# A nanobody against a lysine-centered site on a bacterial AAA ATPase

Let's begin with a lysine. It sat on a helix of our target, a bacterial AAA family ATPase, and the starting nanobody gathered much of its CDR3 loop around it. We'll follow that nanobody through a series of mutations, each step made on the best design so far. Every structure here was modelled, and every effect on binding came from a calculation on the interface, with nothing measured at the bench.

Here is the target: MEQLQYQLKSIRLSAMAAALPTRAQEANANELPHLEFLALLLQDELDTRKERLLQRRLKAAGFPEYKTLEGFDFSFNPALNKRHILELASGSFIYQARSVLLVGPPGVGKTHLAIALGISAIHTGYTVLYRSVFDLVEDMAEAHLLGQRRQLIKKLIKPDLLIIDEFGMKNLSANAAEDLLEVFHRRYHHGANMVATNRPIEDWGKILSDNAAASAILDRLLEEAHLVKIPGRSYRLKQVVKEQKEGKNTGKSNTKSLK

And here is the starting nanobody: QVQLQESGGGLVQAGDSLRLSCAASGRTISDYAIGWFRQAPGKEREFVAASSLNTKYADSVKGRFTISRNNAKNTVYLQMNSLKPEDTAVYYCVADPDDDGGNYYFDELYDYWGQGTQVTVSS

Computed backbone of the complex, before any changes:
Amino acid sequence: MEQLQYQLKSIRLSAMAAALPTRAQEANANELPHLEFLALLLQDELDTRKERLLQRRLKAAGFPEYKTLEGFDFSFNPALNKRHILELASGSFIYQARSVLLVGPPGVGKTHLAIALGISAIHTGYTVLYRSVFDLVEDMAEAHLLGQRRQLIKKLIKPDLLIIDEFGMKNLSANAAEDLLEVFHRRYHHGANMVATNRPIEDWGKILSDNAAASAILDRLLEEAHLVKIPGRSYRLKQVVKEQKEGKNTGKSNTKSLK
Amino acid sequence: QVQLQESGGGLVQAGDSLRLSCAASGRTISDYAIGWFRQAPGKEREFVAASSLNTKYADSVKGRFTISRNNAKNTVYLQMNSLKPEDTAVYYCVADPDDDGGNYYFDELYDYWGQGTQVTVSS
């Protein structure tokens, strides 16, 4: 047993090595054919490799917290098109290298949706990088000081989905704006972007740059983008359904008016 | 360090097939992202195909080219079918040791490059 586990580990089959004692006991108890026993061990290795990859991608994405669509309360935002959000969760926009814009006032759930859609993308098999504009400013300042601009650009162009959160809540230096515009330019046709912002699209030239080259890059980023408008607190969730009367409705989730 | 050596290039006629090979030495490449780029004279280098955690092809070659690998032989292949004159280029084998399945369309993501092999497709 121990020698076989050592040999499996030495050829990078560590999950198979770990499962071997349990699988051997099960195979003996159930009188499994040898090929069926081997298939179960191989599946154990394959499943573990998939889980390890998932965890690496979740860690590399840099999400500030773990937020899922299951944890998102759509009843707080009844004007949201739930069907459209679930369609985005399928990842088709990432395959098409299209952008998603989450636009709305502060505190309406943009960050939750951005993280939840990013996590859904990882489960679908995509790579994701999440950065708030605050993280991005720090990353760019550090890269500038250390002479590592190319390494930062590589990091920002590599993911299948780049999520920029809180866009427009911090001013970018001219150098930072230029770098971000280069990232958008490089990613055009090759990578999907998601931008969560409280600023109307008309303001984006002021945030990044108002020259003609910047305008052309922004036009490409925004072309065929999925626009998700998330209403403000004046559209904060009123329970539009008397949950007392419709508490048996399977589509329930209406919340009461705030007091 | 890994070293990459391409082979299998040559002169063929439109409609023909070729199979390019990329032999790797110095390191086992089973966990690497491996791909092919090409550069025609006077043109920019372009992505052809990548064998990573997700296999990807350029639109111009999808359905005609197939990337594959034999990890036991430490070798990557590019099967090129239905060749066209516009496929004429120097083909480069490329590798990145940190394969996470990302956007391997970009040549900056590959640290290791072969010397290239010439493919010429006459009409």
């Amino acid at each position: 047993m121990e020698q076989l586990q050592y040999q499996l580990k030495s050829i990078r089959l560590s999950a198979m090595a770990a499962a071997l004692p349990t699988r051997a006991q099960e195979a003996n108890a159930n009188e499994l054919p040898h090929l069926e026993f081997l298939a179960l061990l191989l599946q154990d290795e394959l499943d573990t490799r998939k889980e390890r990859l998932l965890q690496r991608r979740l860690k590399a994405a840099g999400f500030p917290e773990y937020k899922t669509l299951e944890g998102f309360d759509f009843s707080f935002n009844p004007a949201l098109n739930k069907r459209h959000i679930l369609e985005l969760a399928s990842g088709s926009f990432i395959y098409q290298a299209r952008s998603v814009l989450l636009v709305g006032p502060p505190g309406v759930g943009k960050t939750h949706l951005a993280i939840a859609l990013g996590i859904s993308a990882i489960h679908t098999g995509y790579t994701v990088l999440y950065r708030s504009v605050f993280d991005l400013v720090e990353d760019m300042a550090e890269a500038h000081l250390l002479g590592q601009r190319r390494q930062l650009i590589k990091k920002l162009i590599k993911p299948d989905l780049l999520i920029i959160d809180e866009f427009g809540m911090k001013n970018l230096s001219a150098n930072a704006a230029e770098d971000l515009l280069e990232v958008f330019h490089r990613r055009y046709h090759h990578g999907a972007n998601m931008v969560a912002t409280n600023r109307p699209i008309e303001d984006w030239g002021k945030i990044l740059s108002d020259n003609a080259a910047a305008s052309a890059i922004l036009d490409r980023l925004l072309e065929e983008a999925h626009l998700v408008k998330i209403p403000g607190r004046s559209y904060r969730l009123k329970q539009v359904v008397k949950e007392q009367k419709e508490g048996k409705n399977t589509g329930k989730s209406n919340t009461k008016s705030l007091k | 360090q890994v070293q990459l050596q391409e082979s299998g290039g040559g002169l063929v006629q439109a409609g023909d097939s070729l199979r390019l090979s990329c032999a790797a030495s110095g390191r086992t490449i089973s966990d690497y992202a491996i791909g092919w780029f090409r550069q025609a004279p006077g043109k920019e280098r372009e992505f052809v195909a990548a064998s990573s955690l997700n296999t990807k092809y350029a639109d111009s070659v999808k359905g005609r080219f197939t990337i594959s690998r034999n990890n036991a032989k430490n070798t990557v292949y590019l099967q090129m079918n239905s060749l066209k004159p516009e496929d004429t280029a120097v083909y480069y084998c490329v590798a990145d040791p940190d394969d996470d399945g990302g956007n391997y369309y970009f040549d900056e993501l590959y640290d290791y490059w072969g010397q290239g092999t010439q493919v010429t497709v006459s009409s």

Numbering runs sequentially along each chain, with no antibody scheme. Our lysine was the target's K158, and it shared a basic surface with R57, R150, K154 and R186, interrupted by I153, I157 and H190. The nanobody met it mainly with CDR3, while CDR2 touched the edge of the site.

## Step 1: L53G, G101A, Y104F and L109T

We started with four mutations together. In CDR2, the binder's L53 lay against the target's own L53. In CDR3, G101 grazed the target's R57, T127 and D160, Y104 hydrogen-bonded to K158 and leaned on it, and L109 rested on K154 and K158.

The variant was predicted to bind far worse, and the model could not place it reliably. Trimmed leucines, a lost hydroxyl or a methyl added to a glycine could each have mattered, and we could not tell them apart.

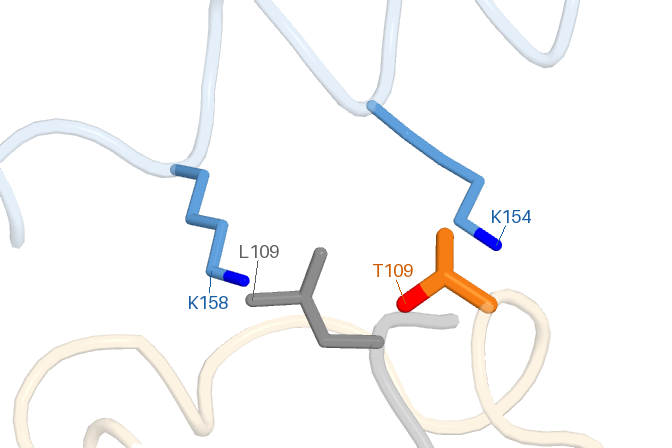
The binder's L109T is laid onto the earlier design's pose near K154 and K158, with the old side chain gray, the new one orange and target residues blue. In every panel, a dashed line is a polar contact in that particular model; the description keeps to bonds found in a majority of the models.

## Step 2: E108I

Next, consider the binder's E108, which became isoleucine. The glutamate made a salt bridge with the target's R186, lay along K154 and hydrogen-bonded to that lysine through its backbone.

This mutation was computed to be unfavorable, and no trustworthy pose emerged. Isoleucine cannot pair with an arginine, so in this version of the loop it may have surrendered the salt bridge without compensation.

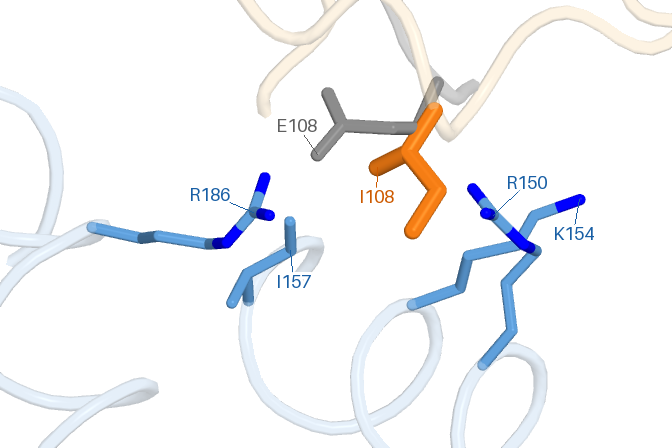
The binder's E108I is shown with the target's R150, K154, I157 and R186.

## Step 3: N103P

Now to the middle of CDR3, where proline replaced N103. The asparagine sat against the target's K158, shared a backbone-to-backbone hydrogen bond with it, and also bonded to the backbone of H190.

Proline was predicted to be severely damaging, leaving the binding mode unresolved. It has neither a backbone NH nor a side-chain amide, and it restricts the chain, so it probably disturbed the local shape that asparagine supported.

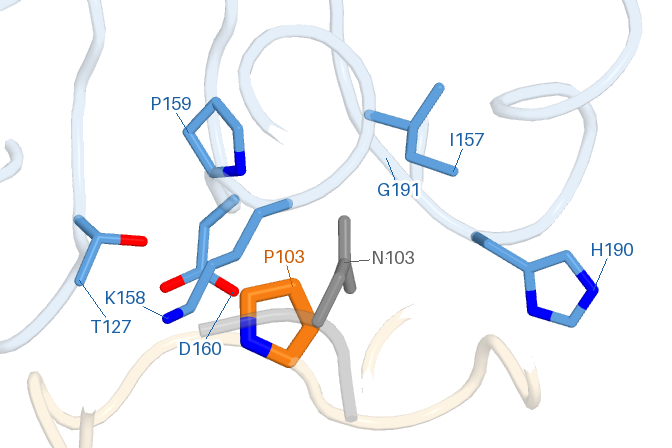
The binder's N103P appears among the target's I157, K158, H190 and G191.

## Step 4: L109V

Here we shortened the binder's L109, which lay across the target's K154 and K158, to valine.

The change was predicted to be tolerated, with essentially no gain or loss. V109 still touched both lysines and made a backbone hydrogen bond to K154, while the binder's E108 lost its own contacts with K154. It looked like an even trade, and we kept the starting design.

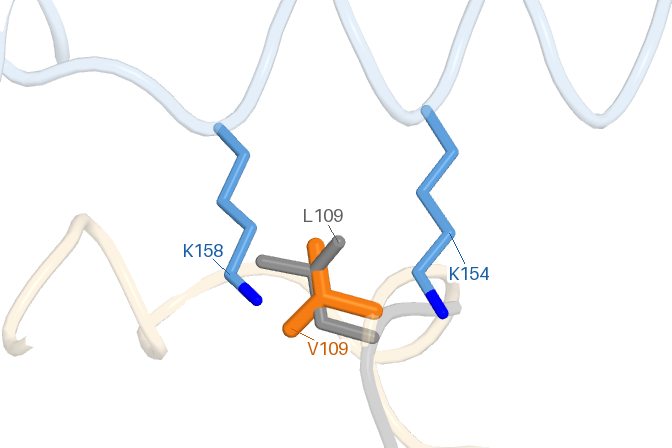
The binder's L109V is drawn beside the target's K154 and K158.

## Step 5: G102K

The binder's G102 only brushed the target's T127, K158 and D160. What would a lysine do there?

It was predicted to weaken binding sharply, and the complex became too uncertain to read. Although the target's D160 offered a possible partner, the new charge would also have been near K158. More simply, this turn may have needed the small size or backbone freedom of glycine.

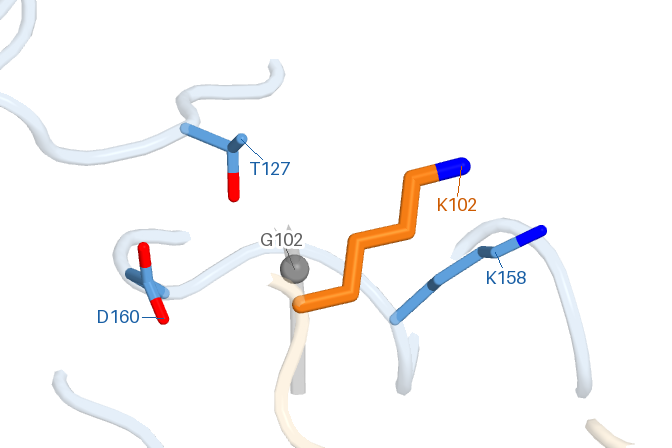
The binder's G102K is shown near the target's T127, K158 and D160.

## Step 6: D100E

We then lengthened the binder's D100 to glutamate. The aspartate formed a salt bridge with the target's K158, and its backbone hydrogen-bonded to R57.

Predicted binding was about unchanged. E100 kept the backbone bond but swapped its salt bridge from K158 to R56, and the binder's N103 gained contact with H190. One basic partner seemed as good as another, so the starting design stayed.

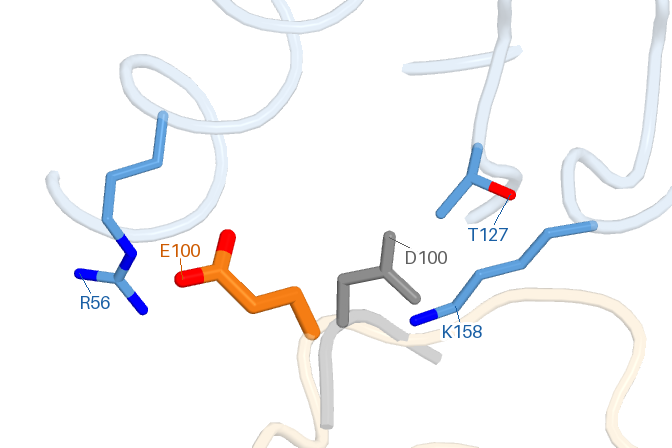
The binder's D100E is displayed with the target's R56, T127 and K158.

## Step 7: G101Y

This step put tyrosine at the binder's G101, which had only glancing contact with the target's R57, T127 and D160.

The result was computed to be strongly unfavorable, with no dependable placement. Light contact need not mean spare room: glycine may have let the loop pass close to the target, or bend in a way other residues resist.

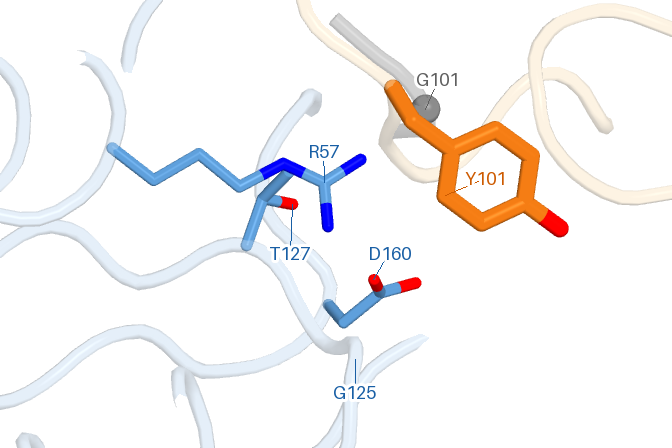
The binder's G101Y is pictured with the target's R57, G125, T127 and D160.

## Step 8: N54Y

Over in CDR2, the binder's N54 hydrogen-bonded to the backbone of the target's G125. It too became tyrosine.

This design was predicted to bind worse, and its pose was unclear. A long aromatic side chain probably could not reproduce the short reach of the amide.

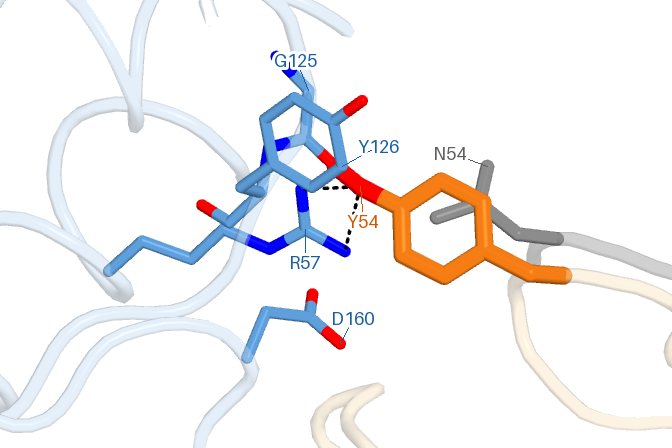
The binder's N54Y is seen near the target's R57, G125, Y126 and D160.

## Step 9: I34M, F106V, E108I and L109V

Again four mutations came together. The binder's I34, in CDR1, had no lasting contact with the target. F106 covered the target's I157, R186 and H190, E108 engaged R186 and K154, and L109 rested on K154 and K158.

The combination was predicted to strengthen binding, and it became the best design so far, carrying all four forward. M34 still made no steady contact. V106 kept I157 and H190 but released R186, and I108 settled against R150, I153 and I157. V109 touched K158 and bonded through its backbone to K154. Elsewhere in the binder, D107 picked up a salt bridge with R186, D96 gained one with K154, and N103 came against H190.

Remember that E108I alone was predicted to be damaging, and L109V alone neutral. Perhaps the smaller residue at 106 let isoleucine reach the hydrophobic patch while D107 took over the arginine. That was only an inference, and the credit belonged to the set.

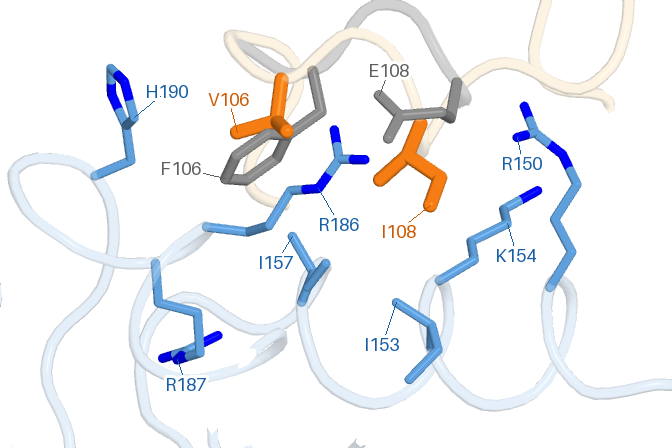
The binder's E108I and F106V are shown with the target's R150, I153, K154, I157, R186 and H190.

## Step 10: D100T

On this new background, we changed the binder's D100 to threonine. The aspartate now touched the target's T127 and kept its backbone bond to R57, but no longer paired with K158.

Threonine was predicted to be advantageous, and this became the best design so far. T100 preserved the backbone bond and nestled against the target's L53. Exchanging an unpaired charge for a small side chain with a methyl group plausibly suited that leucine.

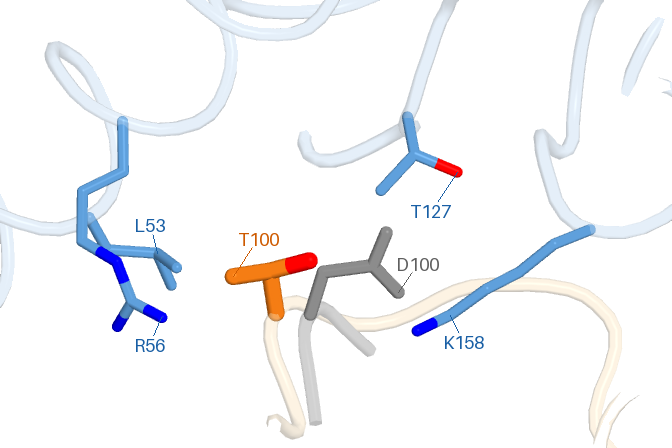
The binder's D100T is drawn with the target's L53, R56, T127 and K158.

## Step 11: G101N

Next door, asparagine replaced the binder's G101, which now skimmed the target's R57, T127 and K158.

Binding was predicted to be far worse, and the model settled on no clear arrangement. Since a modest polar residue fared as poorly as tyrosine had, the likely requirement was glycine itself.

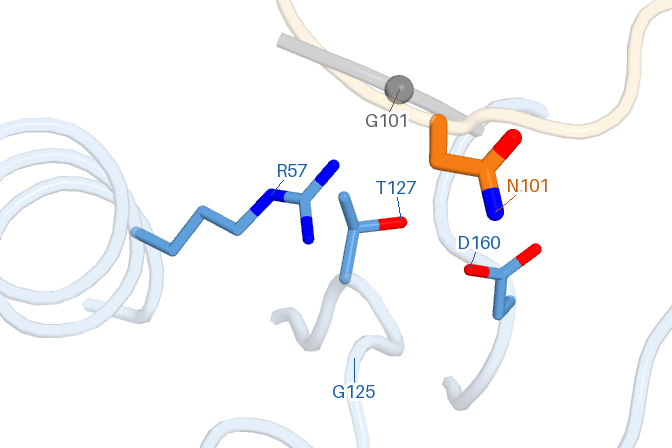
The binder's G101N appears beside the target's R57, G125, T127 and D160.

## Step 12: D31Y, D98Q, G102E and N103L

This step spanned two loops. In CDR1, the binder's D31 paired with the target's R12. In CDR3, D98 paired with R56 and made a backbone bond to K158, G102 lightly touched T127, K158 and D160, and N103 lay against K158 and H190, keeping its backbone bond to the lysine.

Together they were predicted to be very damaging, and no reliable complex resulted. Both aspartates had lost their charge and the 102–103 stretch had changed, so there were several suspects and no way to choose.

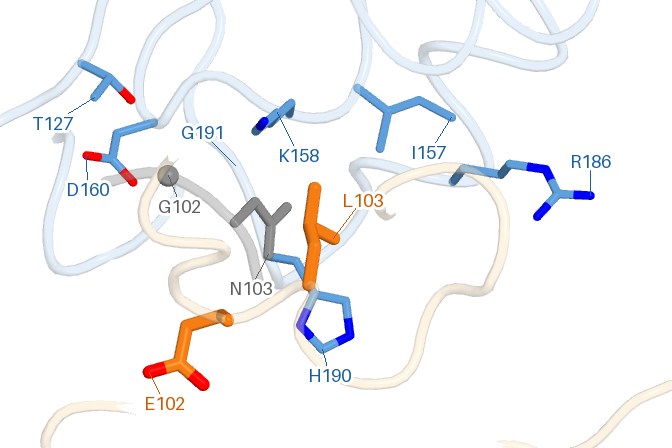
The binder's N103L and G102E are displayed with the target's T127, I157, K158, D160 and H190.

## Step 13: T100D, N103H, V106T and I108A

Here all four mutations fell in CDR3. The binder's T100 touched the target's L53 and bonded to R57, N103 held K158 and H190, and V106 contacted I157 and H190. I108 lay among R150, I153, I157 and R186, with a backbone bond to R150.

The set was computed to be highly unfavorable, with an uncertain pose. It reversed step 10, removed hydrophobic surface at 106 and 108, and put a ring at 103, any of which could have contributed.

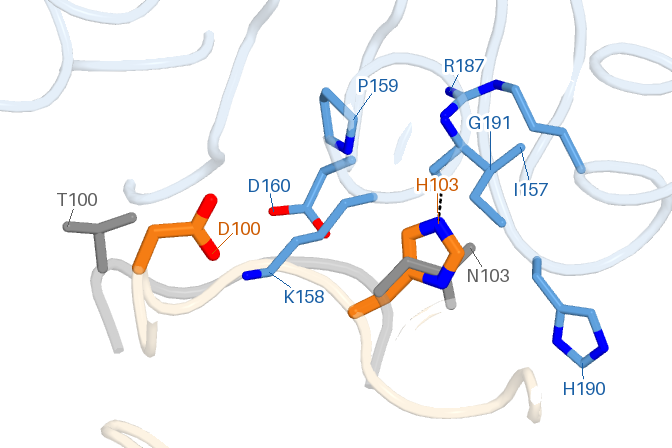
The binder's N103H and T100D are shown with the target's I157, K158, D160, H190 and G191.

## Step 14: T100D, N103F, V106F and I108L

We revisited those positions, this time with hydrophobic residues at 103, 106 and 108. As before, the binder's T100 met the target's L53 and R57, N103 met K158 and H190, and V106 and I108 flanked I157.

This variant was predicted to bind much worse and could not be positioned with confidence. Hydrophobicity alone apparently did not suffice. Crowding was possible, but so was the loss of asparagine at 103.

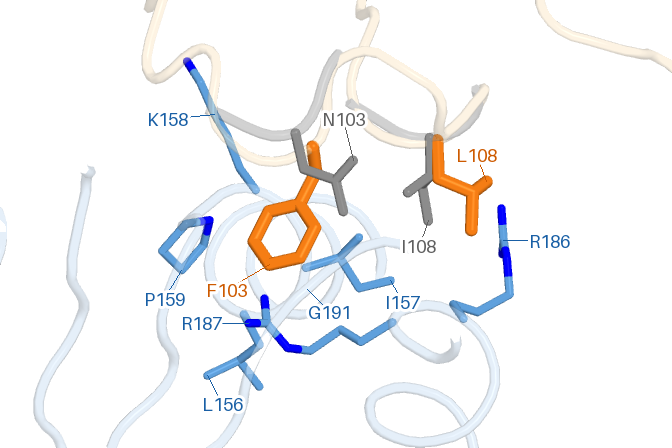
The binder's N103F and I108L are laid onto the earlier design's pose near the target's I157, K158, R186 and G191.

## Step 15: N103A

Now alanine alone replaced the binder's N103, with its backbone bond to the target's K158 and its contacts with K158 and H190.

The mutation was predicted to weaken binding greatly, again without a readable pose. Alanine is small and keeps its backbone NH, so neither bulk nor proline's peculiarities could explain every loss here. The asparagine side chain itself seemed to matter, perhaps by shaping the loop, though the contacts did not show how.

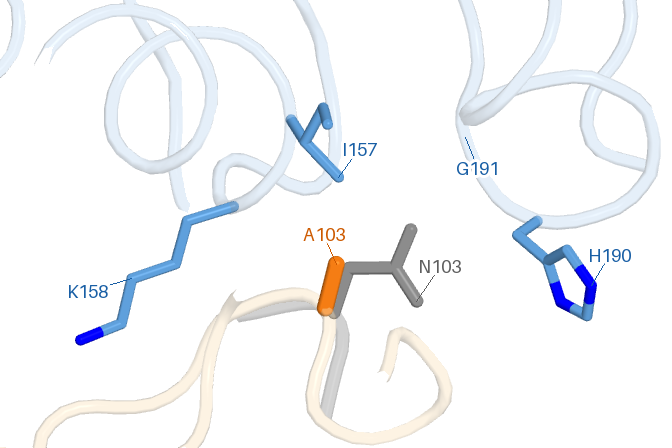
The binder's N103A is pictured among the target's I157, K158, H190 and G191.

## Step 16: I108E

Here we returned the binder's I108 to glutamate. The isoleucine contacted the target's R150, I153, I157 and R186, and its backbone bonded to R150.

The reversal was computed to be strongly unfavorable. E108 touched R186 and made a salt bridge with it, but lost R150, I153 and I157. In this loop, covering the hydrophobic patch was apparently worth more than the charge pair. Set that beside step 2: the preferred residue depended on the rest of the design.

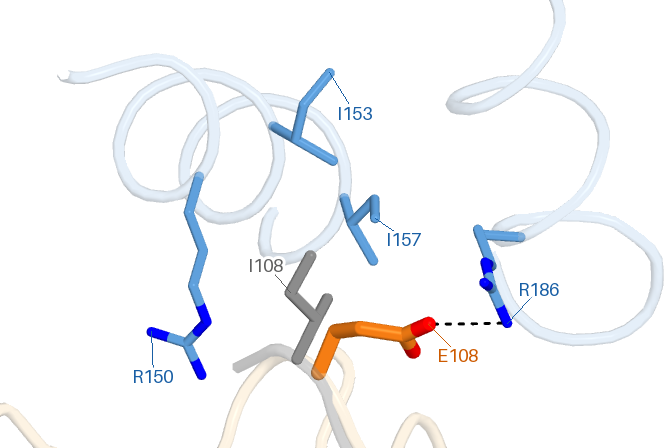
The binder's I108E is shown with the target's R150, I153, I157 and R186.

## What this target wants

The best design overall came from step 10 and carried I34M, D100T, F106V, E108I and L109V. It was predicted to bind far better than the start, with moderate confidence in the modelled interface.

Here is its sequence: QVQLQESGGGLVQAGDSLRLSCAASGRTISDYAMGWFRQAPGKEREFVAASSLNTKYADSVKGRFTISRNNAKNTVYLQMNSLKPEDTAVYYCVADPDDTGGNYYVDIVYDYWGQGTQVTVSS

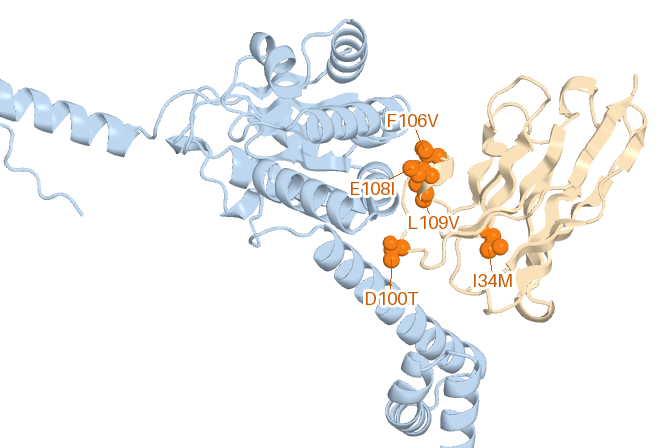
The whole final complex is shown with the target pale blue, the binder pale orange and the side chains that differ from the start as orange spheres.

So what should you take home? The predictions favored a CDR3 wrapped around the target's K158, with glycines at binder positions 101 and 102 and asparagine at 103. Y104 bonded to that lysine, and Y105 rested on H190.

They also favored compact, branched side chains: threonine at 100 against the target's L53, and V106, I108 and V109 as a group along the helix bearing I153, I157 and K158. Around these, the modelled binder's aspartates answered the target's positive charges, D31 with R12, D96 with K154 and K158, D98 with R56, D107 with R186, and D111 with R150 and K154. None of these pairs was tested singly.

The predictions argued against replacing anything from 101 to 103, against tyrosine at 54, and against adding an acid simply because a basic residue was near. With the loop in its final form, position 108 did better covering the hydrophobic patch, with the neighboring D107 supplying the charge.